Substitutions in a nanobody against a bacterial polymerase nucleotidyl transferase domain-containing protein

Target, a polymerase nucleotidyl transferase domain-containing protein: MTSALALSPKEKLTVATLLKEFVPDKEVWVFGSRAKGTAKPYSDLDLAIIGEEPLPLLVRVGLEEAFSSSLLPWKVDVLDWATTDAVFRDLIQKDHIVIQTPLENIR

Starting nanobody, numbered sequentially rather than by an antibody scheme: QVQLQESGGGLVQPGGSLRLSCAASGDVSSIHVIGWYRQSPGKQRELVATITKGGRTRHVYSVKGRFTISRENAKNAWYLQMNSLKPEDTGVYYCHALIRRARESWGQGTQVTVSS

Predicted starting complex, target first:
């Protein structure tokens, strides 16, 4: 159980399952209050999808709907790293938790 | 795998209507999102509308109120109803599926020409 993120085992499994289904090839970071350890019970889950190219539009649409129609009790905000400005990237890099590594790391 | 085939394109006068169809075969249950895209002469392919597995639809601003994406589960088919057509709607229309584990499938396209 990842108490640092304030996620139950069921919540963590839900997030991991959806990320693997929609962005299996991407490294994903948690940032914001859950990465800083300042999250409250209903704080958003802020996710950055790491990559050099923008996410395909259908991937973004599908992932956002999957989170919004899930039983998660809080909002999941998805940030596309490839379209994020350098200042905000620096803030995220300083304080994040990696929750998914891409399957492509295995060659 | 999922195969997609578009139909229903053609030549129509401004103000007219067309209904595009996208028939899917193969592992259709693996489809998460269907999108209609179009490519106008000299432009890049652009999204027109999407419909998710749960039935939520989105339309880009330029077609909102004129085009409607829909689905017919019994036939594994999706549609784009295009009303009040304009010359700028001319292009090749593609059906696109986002499938399990972020895989994709594209149809071959159907030509829509809006011209007097």
């Amino acid at each position: 159980m990842t108490s640092a993120l304030a996620l139950s085992p069921k919540e963590k499994l839900t997030v991991a399952t959806l990320l693997k289904e929609f962005v299996p090839d991407k490294e994903v970071w948690v940032f914001g209050s859950r990465a800083k350890g300042t999250a409250k019970p209903y704080s958003d889950l802020d996710l950055a999808i790491i990559g050099e190219e923008p996410l395909p539009l259908l991937v973004r649409v599908g992932l956002e709907e999957a989170f919004s129609s899930s039983l998660l009790p809080w909002k999941v905000d998805v940030l596309d790293w490839a379209t994020t400005d350098a200042v905000f990237r620096d803030l995220i890099q300083k304080d994040h938790i990696v929750i998914q590594t891409p399957l492509e790391n295995i060659r | 795998q999922v195969q997609l085939q578009e139909s229903g394109g053609g030549l129509v006068q401004p103000g007219g209507s067309l209904r595009l169809s996208c028939a899917a075969s193969g592992d259709v249950s693996s489809i998460h999102v269907i999108g209609w895209y179009r490519q106008s002469p000299g432009k890049q392919r652009e999204l027109v509308a999407t419909i998710t597995k749960g039935g939520r639809t989105r339309h880009v601003y330029s077609v909102k109120g004129r085009f409607t994406i829909s689905r017919e589960n019994a036939k594994n088919a999706w549609y784009l109803q295009m009303n009040s057509l304009k010359p700028e709607d001319t292009g090749v229309y593609y059906c696109h599926a986002l499938i399990r584990r972020a895989r994709e499938s594209w149809g071959q396209g159907t030509q829509v020409t809006v011209s007097s």

Every structure and outcome below is a computed prediction, not a laboratory result.

1. His32Lys with His96Ile is likely a setback. In CDR1, Lys32 replaces a hydrogen bond to target Glu21 with a salt bridge and still packs against Glu21 and Phe22. In CDR3, Ile96 keeps the contact with target Leu58. However, binder residues 100 to 102 lose contacts with target Glu21 and Pro24, including a backbone hydrogen bond, which may outweigh the new charge pair. The starting design is retained.

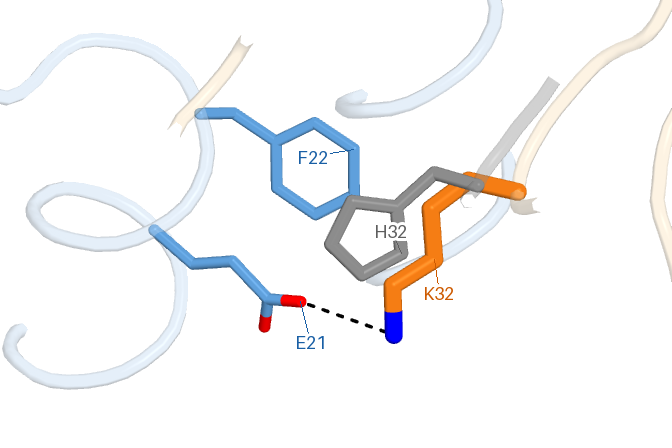
His32Lys beside target Glu21 and Phe22, with the old side chain gray, the new one orange and target residues blue. The close-ups each come from a single predicted structure, whose polar contacts are dashed; the text goes by what most predictions agree on, which may be fewer bonds.

2. Relative to the starting design, Arg56Ser with Leu98Phe is predicted to bind about the same. The short Ser56 in CDR2 largely gives up packing against target Glu65, while Phe98 in CDR3 keeps target Phe22 and Val59 but loses Leu58. Binder Val33 and Thr52 gain target Val61, and the Gly54 backbone hydrogen-bonds to Glu65. Gains and losses may cancel, and neither substitution is kept.

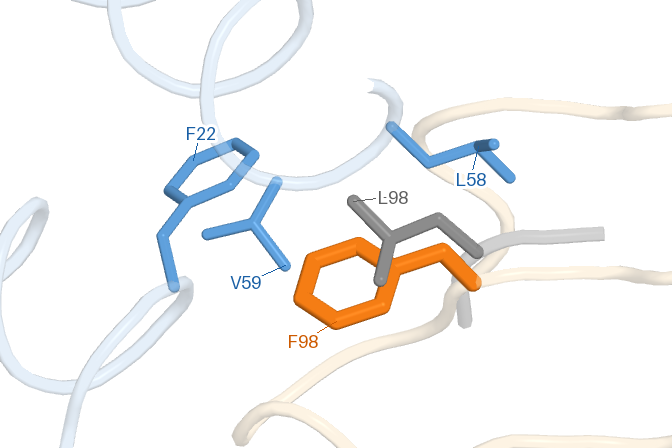
Leu98Phe with target Phe22, Leu58 and Val59.

3. Gly35Asp with His96Val is predicted to bind far more loosely. Binder Gly35 only grazes target Leu58 and His96 packs against it, but the mutant cannot be placed reliably on the target. A carboxylate beside a leucine could be costly to bury, although this pair does not separate the two effects.

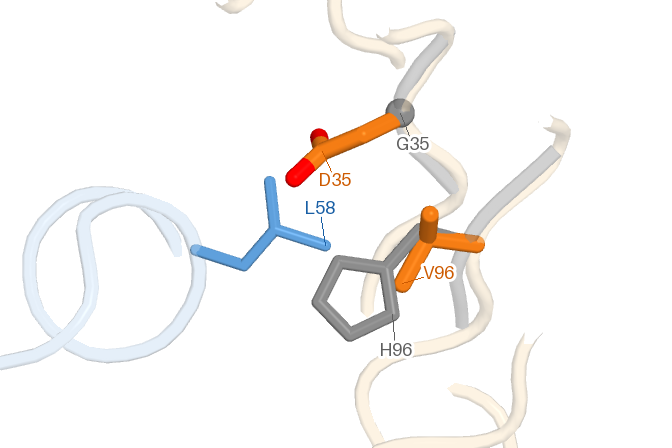
His96Val and Gly35Asp near target Leu58, with the mutant overlaid on the earlier pose.

4. According to the structural model, His96Val alone increases binding. Valine packs against target Leu58 as histidine did, and a small nonpolar side chain plausibly suits that neighbor better than a polar ring. Binder Val33 shifts from target Leu58 to Val61, and Ala102 loses target Pro24. This mutant becomes the best design so far, and it implicates Asp35 in the preceding loss.

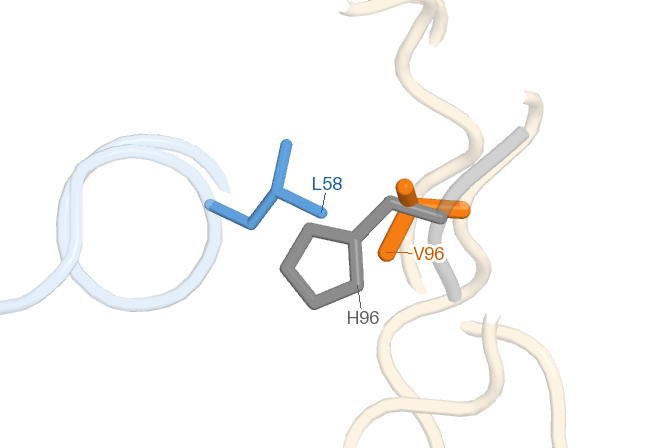
His96Val against target Leu58.

5. Gly35Tyr with Arg101Ser is likely a major setback. No dependable binding geometry emerges. Binder Arg101 hydrogen-bonds to target Glu21 through its backbone, which serine could also do in principle. Crowding by a tyrosine ring near target Leu58 is therefore the more natural suspect, though the pair cannot establish this.

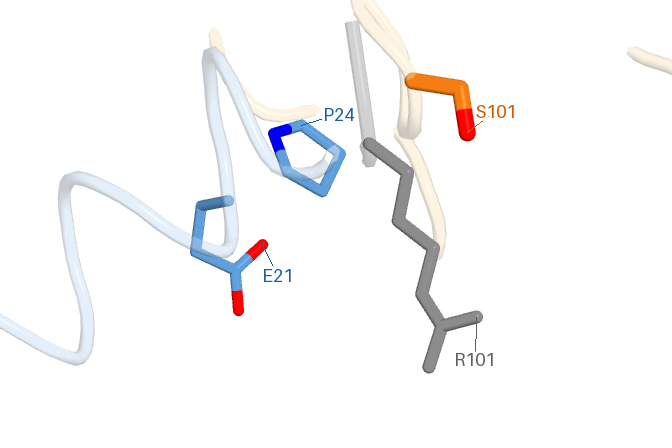
Arg101Ser near target Glu21 and Pro24.

6. Relative to the best design so far, His32Ala is predicted to bind much worse. Alanine still touches target Phe22 but loses both the hydrogen bond and the packing with Glu21. A new contact between binder Arg58 and target Val61 evidently does not compensate. Histidine appears valuable because it offers a polar group to the carboxylate and a ring to the phenylalanine.

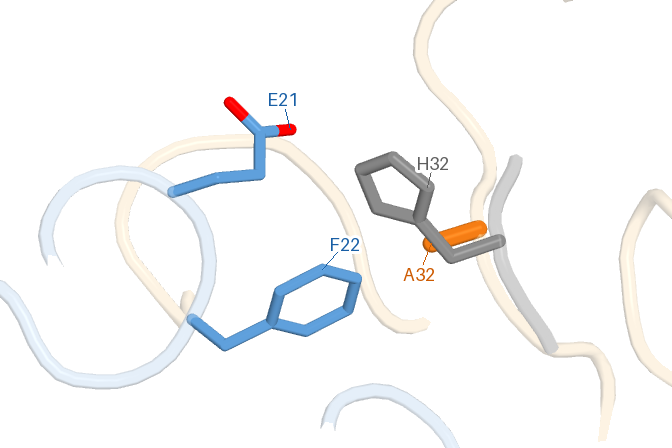
His32Ala with target Glu21 and Phe22.

7. His32Tyr with Val33Ile is expected to hold the target much less tightly. Tyr32 preserves the hydrogen bond to target Glu21 and the packing with Glu21 and Phe22. Ile33 extends from target Val61 to Leu58 and Gly62 as well. These contacts do not explain the loss, and neither larger side chain can be singled out.

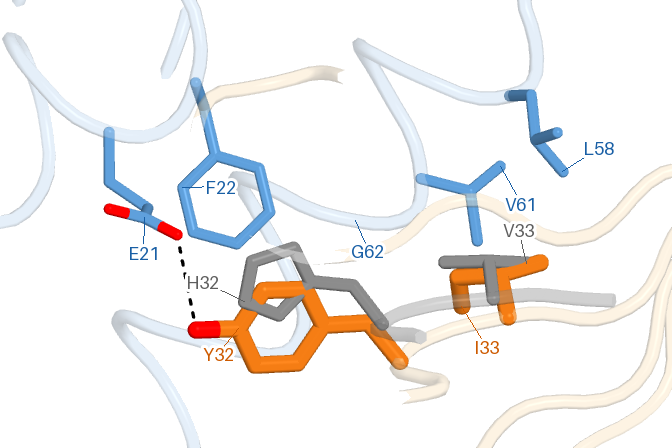
Val33Ile and His32Tyr with target Glu21, Phe22, Leu58, Val61 and Gly62.

8. In the structural model, Val33Phe with Leu98Tyr sharply decreases binding. The mutant's position on the target is uncertain. Binder Val33 ordinarily rests on target Val61, and Leu98 on Phe22, Leu58 and Val59. Two aromatic rings may be more than this hydrophobic, helical surface can accommodate.

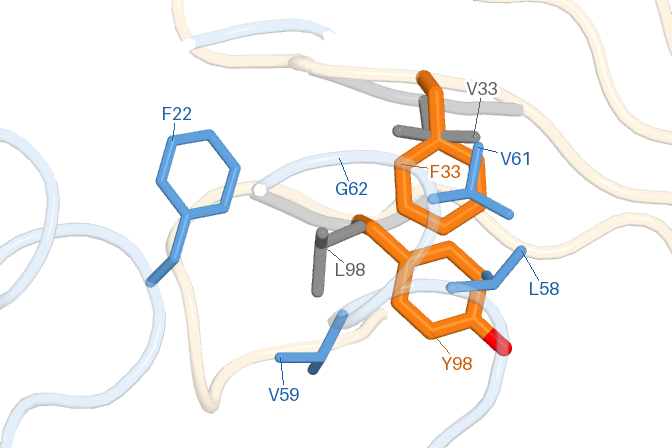
Leu98Tyr and Val33Phe overlaid on the earlier pose, with target Phe22, Leu58, Val59, Val61 and Gly62.

9. Thr52Asn is likely a large setback. This CDR2 position trades packing against target Glu65 for a hydrogen bond to it. Binder Val33 moves from target Val61 to Leu58, while binder Thr50 and Arg58 pick up Val61. The rearrangement suggests that threonine's compact, branched shape matters more than the amide's hydrogen bond.

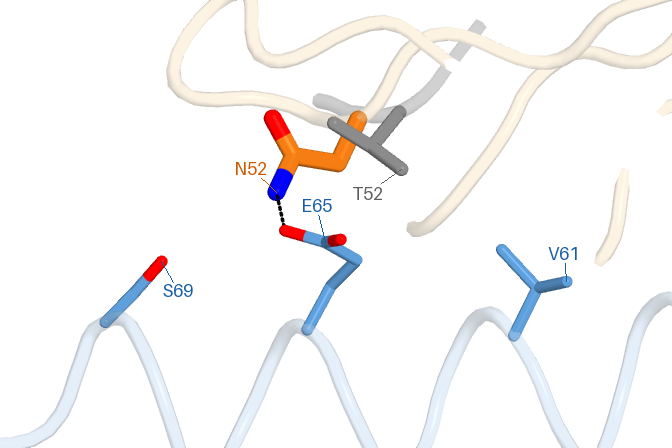
Thr52Asn with target Val61, Glu65 and Ser69.

10. Compared with the best design so far, Gly35Leu is expected to bind far worse. Although leucine is chemically compatible with the nearby target Leu58, the model finds no convincing arrangement of the complex. With the aspartate and tyrosine mutants, this points to a lack of space at binder position 35, whatever the polarity.

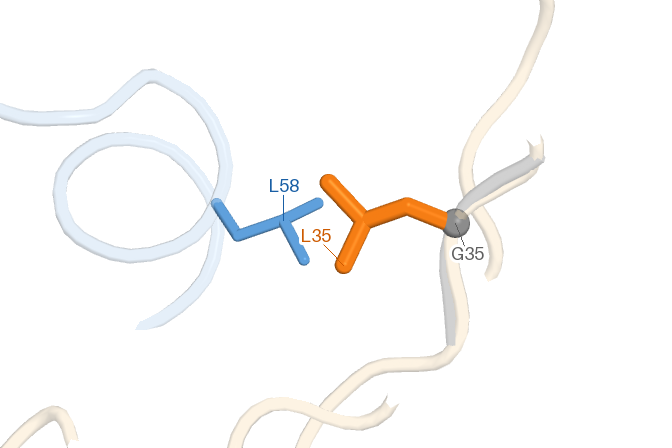
Gly35Leu near target Leu58, with the mutant overlaid on the earlier pose.

11. Leu98Trp is predicted to make binding much looser. Leucine fits against target Phe22, Leu58 and Val59, whereas the tryptophan mutant cannot be positioned with confidence. Phenylalanine was tolerated here alongside Arg56Ser, so the likely problem is the bulk of the indole rather than aromatic character itself.

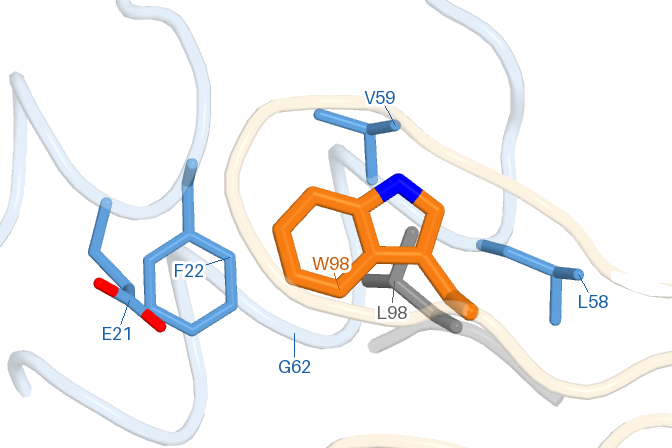
Leu98Trp with target Glu21, Phe22, Leu58, Val59 and Gly62.

12. According to the structural model, Val33Leu decreases binding. The longer side chain packs against target Leu58 in place of Val61. Both partners are hydrophobic, so the cost probably reflects shape. This agrees with the poor predictions for the mutants containing isoleucine or phenylalanine here.

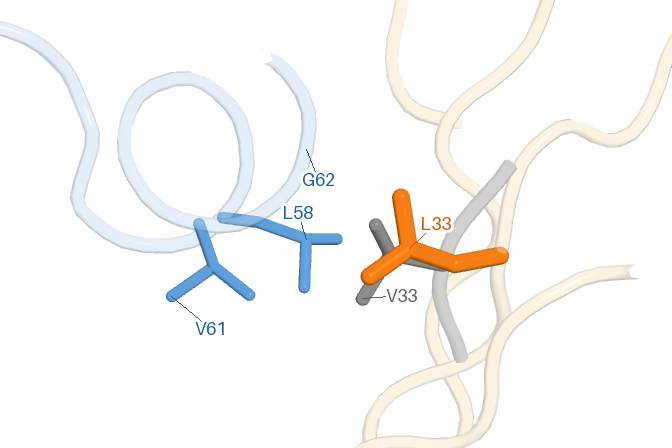
Val33Leu with target Leu58, Val61 and Gly62.

13. Gly54Asn with Arg58Ser is likely an improvement. In CDR2, Gly54 makes only marginal contact with target Glu65, whereas Asn54 packs against it and forms a hydrogen bond. Binder Ser58 gives up the arginine's salt bridge with target Glu64 and makes no persistent contact. A neutral amide is a plausible partner for Glu65, but neither substitution is tested alone. Both join Val96 in the best design so far.

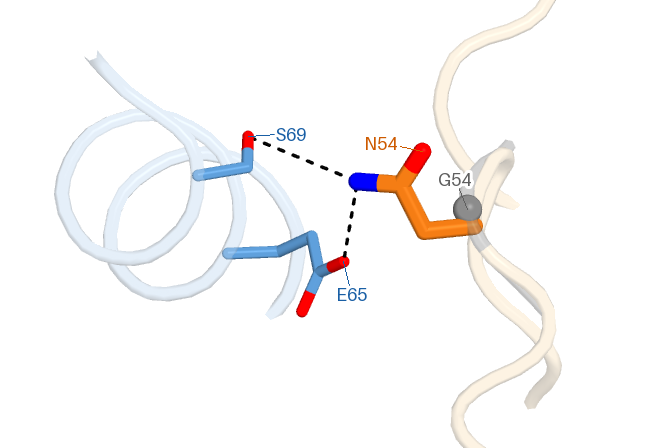
Gly54Asn with target Glu65 and Ser69.

14. Relative to this updated design, Gly35Tyr is computed to bind much worse. A large ring replaces a residue that scarcely reaches target Leu58, and the modelled complex becomes unreliable. Tyrosine is thus damaging without Arg101Ser, supporting the inference that binder position 35 has little room for a side chain.

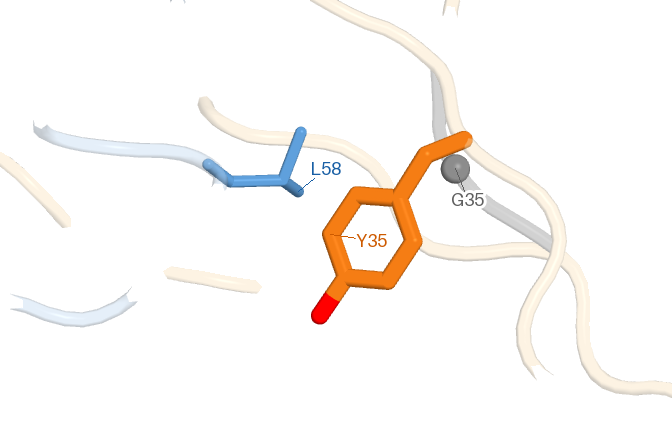
Gly35Tyr near target Leu58.

15. His32Ile with Lys53Arg is expected to bind the target far more loosely. Like alanine, Ile32 retains target Phe22 but loses Glu21. Neither lysine nor arginine at binder position 53 in CDR2 makes lasting contact with the target. The loss of Glu21 is the likelier cause, although the tyrosine mutant suggests that keeping this contact is no guarantee.

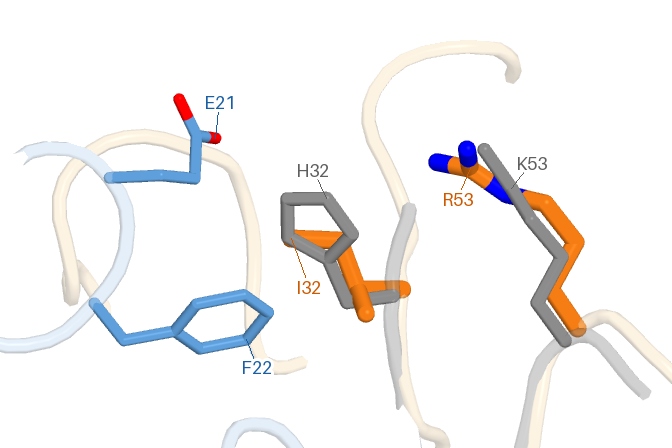
His32Ile and Lys53Arg with target Glu21 and Phe22.

16. In the structural model, Arg101Met leaves binding essentially unaffected. The backbone hydrogen bond to target Glu21 persists, and methionine adds packing against target Lys20 and Pro24 without evident benefit. This CDR3 position appears to contribute mainly through its main chain. Arg101 is retained.

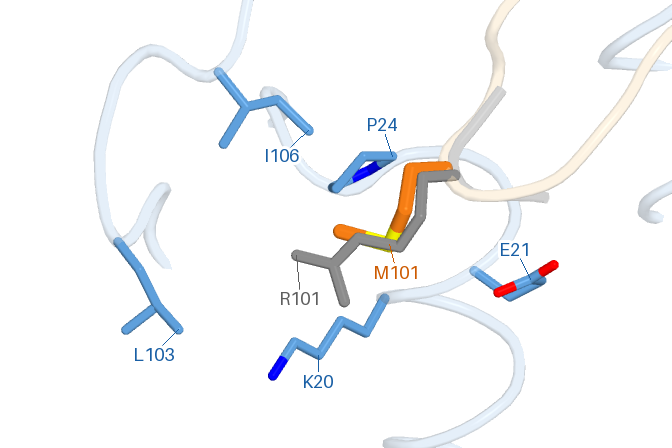
Arg101Met with target Lys20, Glu21, Pro24, Leu103 and Ile106.

17. Asn54Asp with Val96Leu is likely a severe setback. Asp54 hydrogen-bonds to target Ser69, but it loses the hydrogen bond to Glu65 and places a negative charge beside that carboxylate. Leu96 still packs against target Leu58, which binder Val33 now also touches. Charge repulsion is a plausible cause, though the larger residue at position 96 may contribute.

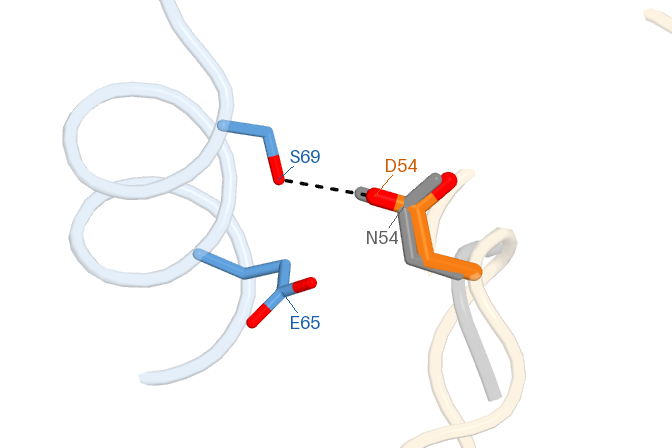
Asn54Asp with target Glu65 and Ser69.

18. Against the best design so far, Glu104Arg is predicted to bind worse. In CDR3, Glu104 only brushes target Pro56 and Leu58, while arginine packs against Leu58. Binder Val33 also gains Leu58 and Thr52 hydrogen-bonds to target Glu65, but framework Tyr37 loses Leu58. Disrupting that aromatic packing may cost more than the new contacts return.

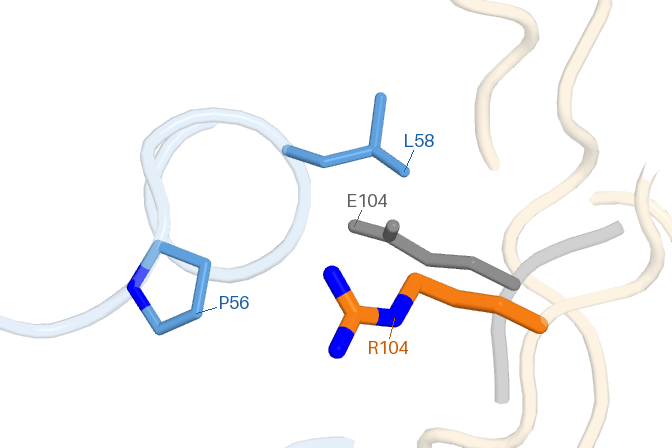
Glu104Arg with target Pro56 and Leu58.

19. Asn54Thr with Glu104Pro is predicted to bind more loosely. Thr54 keeps a hydrogen bond to target Glu65 but not the packing, and Pro104 has no stable target contact. Binder Val33 and Thr50 gain target Leu58, while Tyr37 again loses it. Either substitution could be responsible, although both mutants at position 104 share the loss of the Tyr37 contact.

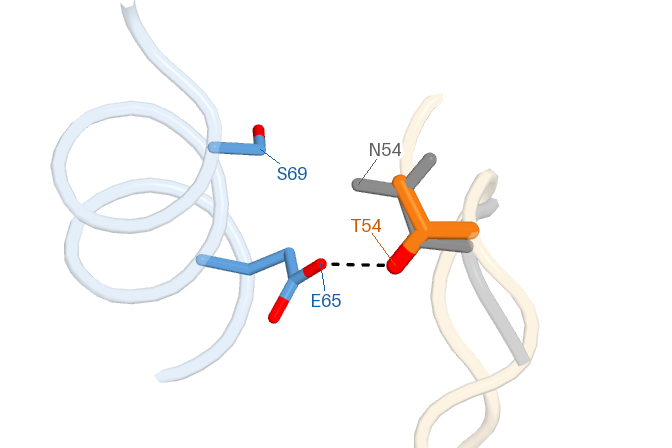
Asn54Thr with target Glu65 and Ser69.

The best design overall is mutant 13, which carries Gly54Asn, Arg58Ser and His96Val. It is predicted to bind far better than the starting nanobody, and its interface is modelled with confidence.

Final sequence: QVQLQESGGGLVQPGGSLRLSCAASGDVSSIHVIGWYRQSPGKQRELVATITKNGRTSHVYSVKGRFTISRENAKNAWYLQMNSLKPEDTGVYYCVALIRRARESWGQGTQVTVSS

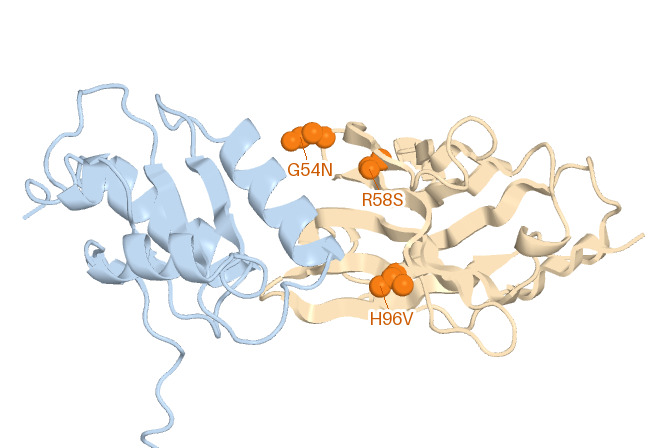
The final complex, with the target pale blue, the binder pale orange and side chains that differ from the start shown as orange spheres.

On this target, the predictions favor compact nonpolar side chains against the hydrophobic helical surface. Binder Val96 and Tyr37 cover target Leu58, Leu98 spans Phe22, Leu58 and Val59, Val33 meets Val61, and framework Leu47 meets Leu57. Glycine is preferred at binder position 35, where every replacement tried undermines the modelled complex.

The flanking target glutamates favor well-fitted polar partners. Binder His32 hydrogen-bonds to Glu21 while packing against Phe22, and the backbone of binder residues 101 and 102 also engages Glu21, with some freedom in the side chain at 101. Target Glu65 receives packing from Thr52, a hydrogen bond from Asn54 and a salt bridge from Arg56. The salt bridge to target Glu64 appears dispensable, at least when Asn54 is present.

The predictions argue against replacing binder His32 or Thr52, enlarging position 33, or placing tryptophan at 98. Less directly, they disfavor a negative charge beside target Glu65 and changes at binder position 104 that cost Tyr37 its contact with target Leu58. Added contacts do not reliably improve predicted binding, and preserving the existing fit appears to matter more.